# Side-chain swaps in a minibinder against formylglycine-generating enzyme

The target was a bacterial formylglycine-generating enzyme.

Target sequence: MHTIPELASPQSWKSTLPSRRAEIAQAILEGLPRGFEFAKPFVSTEPAEGAAREVPCFYDAQHESTLKLVLGGDFTYGATAPRLATLRGLIPAEDWSLIAPVIHAAHEAGPVHVTAFLMGLFPTFEWLIEEHVDLCDGLERPDFSSEDGPFPAYVTQEEAQRFLAATGYRLPWDHEWEYVAKAGTERLYVCGDAVPQRDLSGDVCLTQFGDGQLNRAASNPWGMAALAVATFTRLQASPHEWRIRGGAAAFYPFQHPMQQAMLLTELQLPLANMPGQMAGLRLCLDVPAI

Starting binder sequence: MRKFNYDPKKDESFVVSFFRYLERAQEKYAKDFPDEWDEIEDMADDGYNRYKNGEIDKLTYIYIILKIENEILLLRRKLRRKERRR

The two are predicted to dock like this:
Amino acid sequence: MHTIPELASPQSWKSTLPSRRAEIAQAILEGLPRGFEFAKPFVSTEPAEGAAREVPCFYDAQHESTLKLVLGGDFTYGATAPRLATLRGLIPAEDWSLIAPVIHAAHEAGPVHVTAFLMGLFPTFEWLIEEHVDLCDGLERPDFSSEDGPFPAYVTQEEAQRFLAATGYRLPWDHEWEYVAKAGTERLYVCGDAVPQRDLSGDVCLTQFGDGQLNRAASNPWGMAALAVATFTRLQASPHEWRIRGGAAAFYPFQHPMQQAMLLTELQLPLANMPGQMAGLRLCLDVPAI
Amino acid sequence: MRKFNYDPKKDESFVVSFFRYLERAQEKYAKDFPDEWDEIEDMADDGYNRYKNGEIDKLTYIYIILKIENEILLLRRKLRRKERRR
């Protein structure tokens, strides 16, 4: 079984002829479970390198989920010593004492290679979870144009495990999430280099449904939306150890340091520190063997 | 309806922000779920008092706040079920 070397980096993908890219996209689709189809490309609301923006998307009609190909690549996983110095310089001293322990979980920083994979463009919404894990009776699919809009599903670890087993999806590995959150940049937060200082109603990072048009939600340079919605990840070195990444939609407004810190690309909360804590699901699949 | 005893003028901004969130959640959930809301109020008051008395540190208090927000997400599930059946 051969790997797909064209997926190994943005450079490899950029140098691949369009006809070969189409062949690869078709082969991935044929290796996915029955009911997947090509989705319309999701256009990033932030500037991005062209190759990273021009990757295929796949729609899972059975689970109403859209996944995007994430190209392989190298990045620094965690906060290096210079990065920690930058963060310490930006964060008031009294707040740093709160944040440093959870950033320090990432200061085993070093180079990591990410193998190409598929990741959901959005967090999993409440409606989908309830159909699969029988957590709550019959919530109707919300009208995306309403002021309430779709709401991310927040589930326990046990509920997540049941959903993943029922659907065949997996969580992102923790390094995969951070790779996507950084999107090939040095951004401090999932939403860029600063958290907005105002009420976030309608703000891109946490209220990406504010105009009621989910398919136009703001996204990072790689087209991933709503990364501020907290999600479970797993450590590859210790897969029973789950983390929580991103912020939480319930933390409005962004007026205190821990709420702002949860948006850092390098903050990870060990689930063991918060037993029973709920988080959202950002669904992933491996690229199928072809 | 029980009023929270935080001080918006003197308490730290994250404490005030949390109680403003609780006040909005109270308007939304307390009528439909009075027993569950009483438990949330008790947790919020206990956490605040222990923090202000120096019995727990700031990080421990923030984890209590996050646990309370988690309970409110469970009430959101219950309210949405109740509204569908109307």

All structures and binding changes described here came from a computational model that assessed predicted interfaces, and none was measured.

1. The swap D57→N, in a binder loop just before helix 3, sent computed binding up sharply. D57 had made no lasting contact with the target, whereas N57 rested against target L98. Binder helix 1 also engaged, with Y21 meeting target F209 and A250, and A25 meeting F209. Asparagine is about the size of aspartate but uncharged, so it may have been easier to place beside a leucine and near the target's acidic E94 and D95. This mutant became the best design so far.

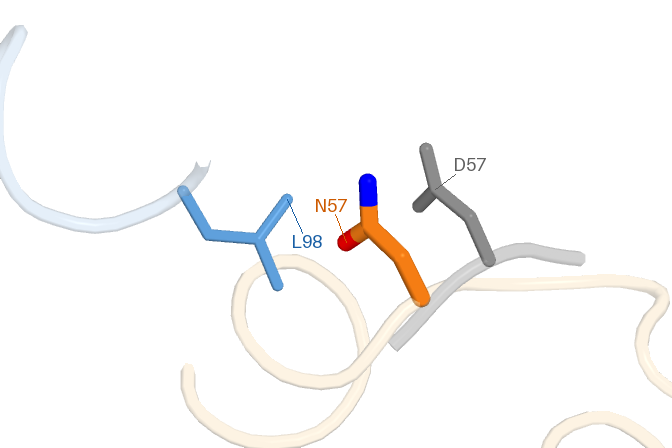
D57→N is shown near target L98, with the old side chain in gray, the new one in orange and the target in blue. These views use one predicted model apiece and draw its polar contacts as dashes; the text follows the consensus of the predictions, so the two can differ.

2. With R24→E in binder helix 1, the modelled interface deteriorated. R24 had lain against target F209, but E24 found no stable partner. The binder changed position, and its Y21 and A25 lost their contacts with F209, while Y21 also left target A250. Arginine's long side chain can cover an aromatic ring, and the shorter, negative glutamate was probably a poor substitute. R24 was kept.

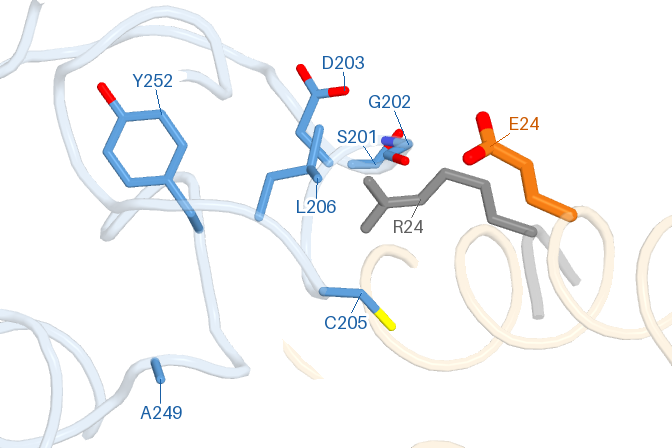
R24→E is shown with target residues including D203, L206, A249 and Y252.

3. Y63→H, in binder helix 3, was predicted to be strongly deleterious. The tyrosine had sat against target M274, which the histidine only grazed. Other contacts disappeared too: binder Y21 with target A250, binder N57 with target L98, and binder I62 with target F251. The smaller, more polar ring probably filled this nonpolar spot less well, loosening the fit elsewhere. The swap was dropped.

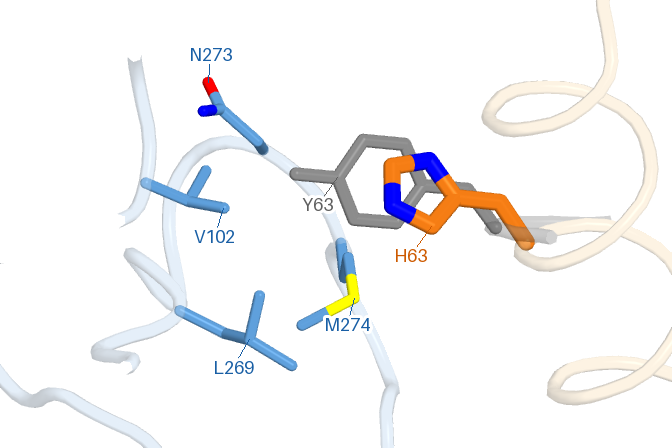
Y63→H is shown among target V102, L269, N273 and M274.

4. With L74→W in binder helix 3, the modelled interface improved. Leucine had touched target M278. Tryptophan kept that contact, reached target T156 and formed a hydrogen bond to the backbone of target G276. Its broad ring offers both nonpolar surface and an NH donor, which may explain the gain. Elsewhere, binder R24 bonded to the backbone of target F209, binder Y29 bonded to target Q208, and binder Y63 traded target M274 for L271. Binder N70 and L73 stopped pressing against target M278 and Q208, respectively. This mutant, carrying N57 and W74, became the best design so far.

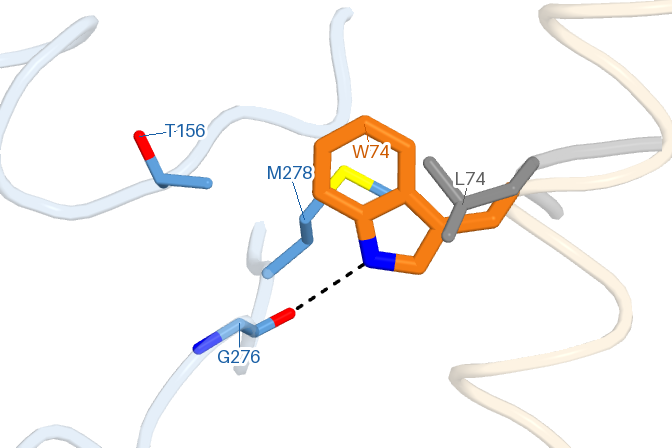
L74→W is shown beside target T156, G276 and M278.

5. R81→A, toward the end of binder helix 3, was predicted to be neutral. The arginine's hydrogen bond to the backbone of target D134 vanished, and alanine put nothing in its place. Meanwhile, binder R77 met target M278, and binder R80 formed a salt bridge with target E130. Either the lost bond was worth little or the neighbouring arginines made up for it. The swap was not carried forward.

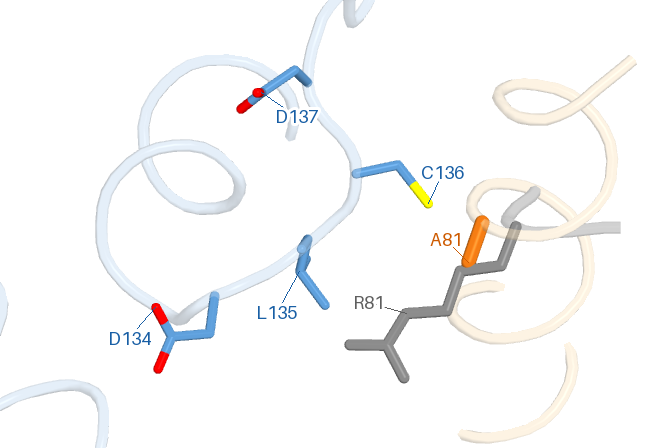
R81→A is shown along the target loop from D134 to D137.

6. Computed binding went down steeply with L73→A in binder helix 3. Leucine had nestled against the aromatic rings of target F151 and Y154, while alanine only brushed target Y154 and M278. The binder settled differently, and although its Y63 regained target M274, its Y21 came away from target F209, A249 and A250. A methyl group probably left unfilled a hydrophobic space that helped seat the whole binder. L73 stayed.

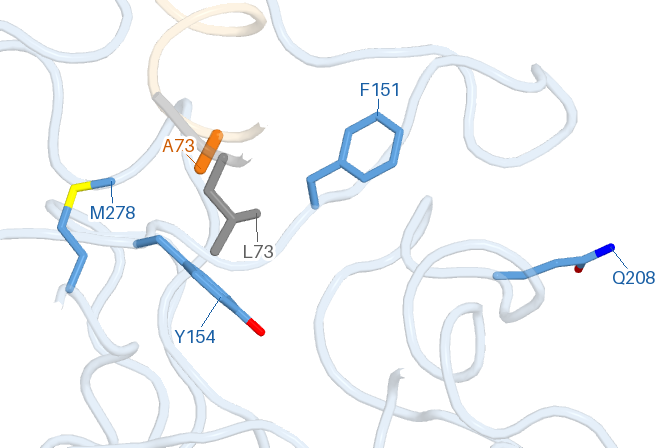
L73→A is shown with target F151, Y154, Q208 and M278.

7. E69→D, in binder helix 3, left computed binding about the same. Glutamate had touched target A248 and A249 and hydrogen-bonded to the backbone of A249 and A250. The shorter aspartate merely leaned on A250, and binder R24 lost its bond to target F209. New contacts may have offset these losses: binder Y21 bonded to target Q208, binder L59 reached target V102, and binder R84 bonded to the backbone of target G138. The best design so far kept E69.

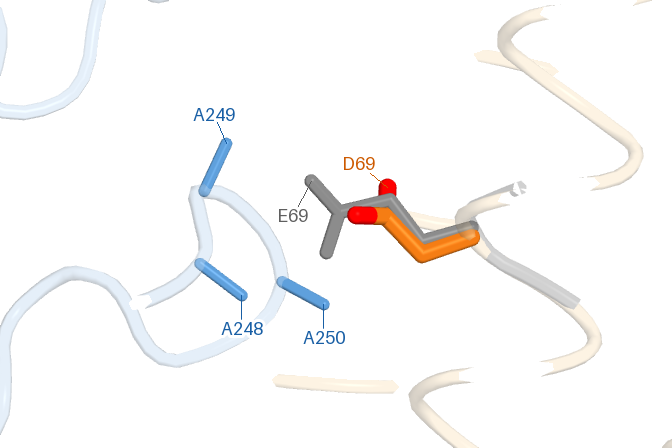
E69→D is shown next to target A248, A249 and A250.

8. The swap Y29→I in binder helix 1 was predicted to be very harmful. Tyrosine had hydrogen-bonded to target Q208, but isoleucine, which is shorter and has no hydroxyl, held on to nothing. The binder moved, breaking the salt bridge from its R24 to target D211, the bond from its K28 to the Q208 backbone, and the contact of its I62 with target F251. Fresh contacts with target M274 and M278 did not compensate. Y29 therefore seemed to help hold helix 1 against the target, and it was retained.

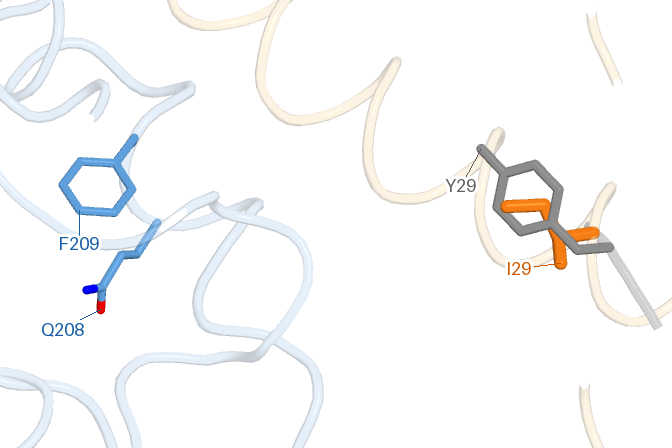
Y29→I is shown near target Q208 and F209.

9. With F18→M in binder helix 1, the modelled interface neither improved nor deteriorated appreciably. Phenylalanine had only skimmed target A250, whereas the flexible methionine lay against target F251. Binder K58 also stopped leaning on target D95. Exchanging one modest nonpolar contact for another apparently mattered little, and F18 remained.

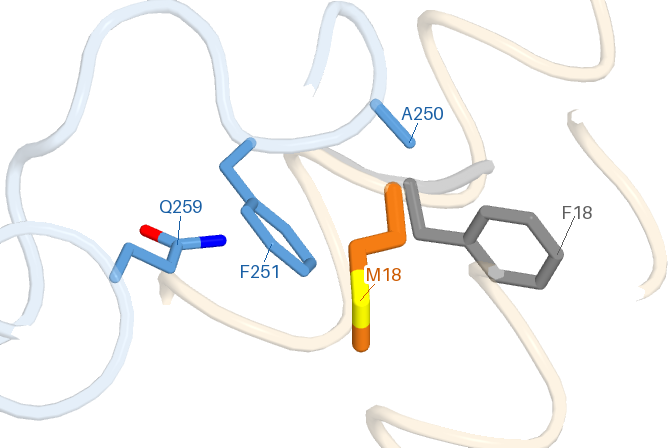
F18→M is shown with target A250, F251 and Q259.

10. N57→D, which restored the starting residue in the binder loop, brought computed binding down. This time aspartate touched target L98 just as asparagine had, so that contact alone could not explain the preference. The losses lay in binder helix 1, where Y21 left target A249 and A250, and R24 lost its bond to the backbone of target F209. As in the first mutant's comparison, a negative charge here seemed to affect how the rest of the binder sat. N57 was kept.

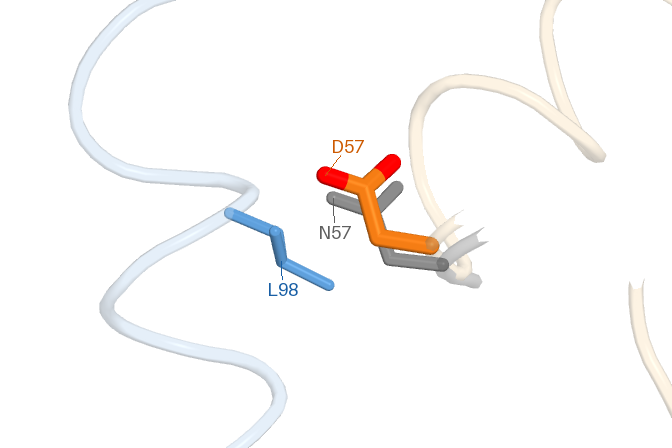
N57→D is shown beside target L98.

11. S17→N, in binder helix 1, was predicted to be harmless. Asparagine preserved the serine's hydrogen bond to target Q259 and added contacts with target Y252 and P253. Both small polar side chains could evidently satisfy Q259, and the extra surface brought no clear computed gain. The best design so far was unchanged.

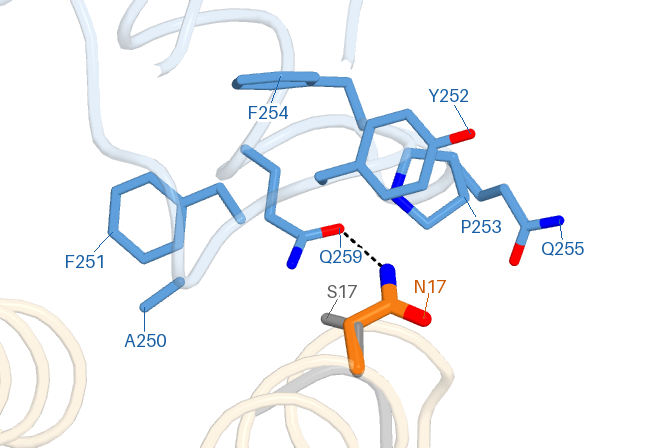
S17→N is shown with target residues including Y252, P253 and Q259.

12. The swap N57→Y in the binder loop was predicted to be deleterious. Despite its size, tyrosine made only glancing contact with target L98, where asparagine had fitted closely. In binder helix 1, F14 moved from target H256 to F251, S13 picked up H256, and Y21 bonded to target Q208. Binder R24 and K28 lost their bonds to the target backbone at F209 and Q208. Taken with the aspartate results, this suggested that position 57 suited a side chain both compact and uncharged. The swap was discarded.

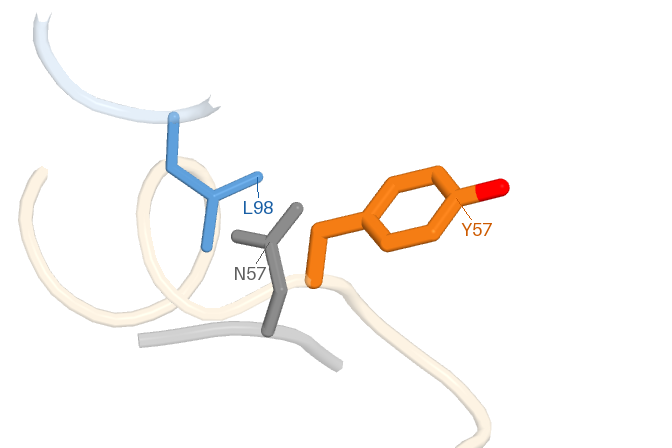
N57→Y is shown next to target L98.

13. Computed binding held roughly steady after I62→F in binder helix 3. Isoleucine had contacted target F251 and M258, and phenylalanine kept both while extending to target Q259 and M262. Binder R76 gained target Q208 and binder R80 paired with target E130, but binder Y63 lost target L271. The patch seemed to have room for a larger hydrophobic group, perhaps at some cost to its neighbour. I62 stayed.

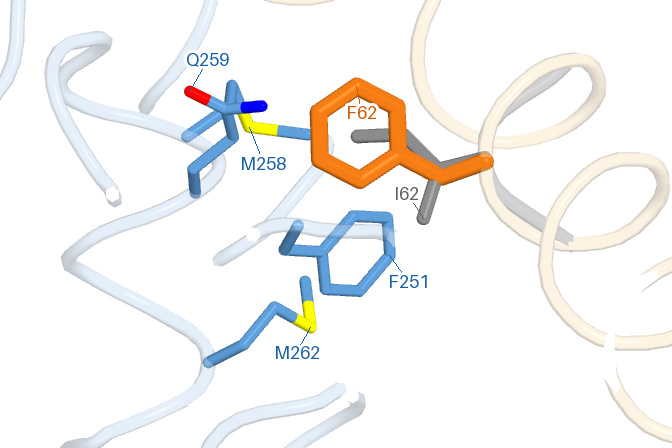
I62→F is shown among target F251, M258, Q259 and M262.

14. R85→M, near the binder's C-terminus, was predicted to be neutral. Neither side chain engaged the target consistently. Binder R81 gained a salt bridge with target D134, while binder R24 lost its bond to the backbone of target F209. The tip of the helix probably lay too far toward the edge of the interface to matter much, and the swap was not adopted.

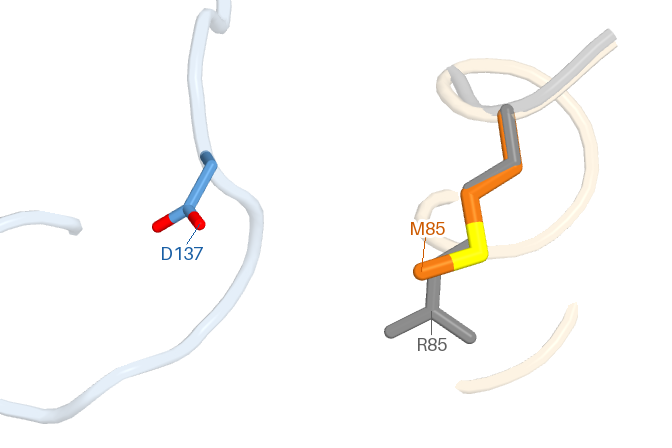
R85→M is shown with target D137.

15. With R76→Y in binder helix 3, computed binding was essentially unchanged. Arginine had formed a salt bridge with target E126 and rested on target F151. Tyrosine hydrogen-bonded to E126 instead and lay against target T207 and Q208. Binder Y21 also engaged Q208, and binder Y29 switched from that residue's side chain to its backbone. Binder R24 lost its bond to target F209, and binder K58 left target H256. The gains and losses appeared to cancel, and R76 was retained.

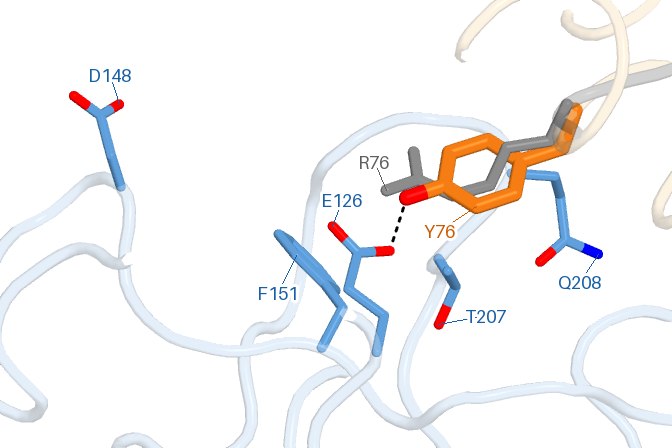
R76→Y is shown with target E126, D148, F151, T207 and Q208.

The best design overall was mutant 4, carrying D57→N and L74→W. Its computed binding was far above that of the starting design, and its interface was predicted with confidence.

Final binder sequence: MRKFNYDPKKDESFVVSFFRYLERAQEKYAKDFPDEWDEIEDMADDGYNRYKNGEINKLTYIYIILKIENEILWLRRKLRRKERRR

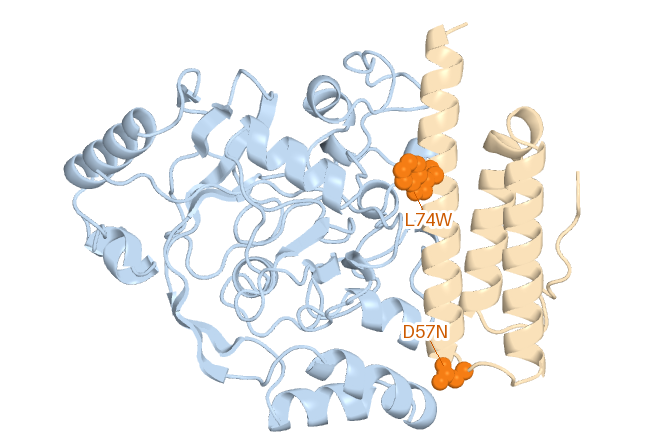
The whole final complex is shown with the target in pale blue, the binder in pale orange, and the side chains from D57→N and L74→W as orange spheres.

Against this target, the predictions favored a binder with substantial hydrophobic side chains along helix 3: leucine at 73 against target F151 and Y154, tyrosine at 63 against target L271 or M274, and tryptophan at 74 spanning target T156 and M278 while bonding to the G276 backbone. In binder helix 1, they favored tyrosine at 29 to bond with target Q208, and arginine at 24 to cover target F209 and pair with D211. Binder Y21 was never swapped, but it lost contacts in several of the mutants predicted to be harmful. At binder position 57, compact, neutral asparagine was preferred.

The swaps tried at binder positions 17, 18, 62, 69, 76, 81 and 85 made little predicted difference, even when they added contacts. The changes to avoid, according to the predictions, were an acidic residue at 24 or 57, a bulky ring at 57, a smaller side chain at 63 or 73, and loss of the long, hydrogen-bonding side chain at 29.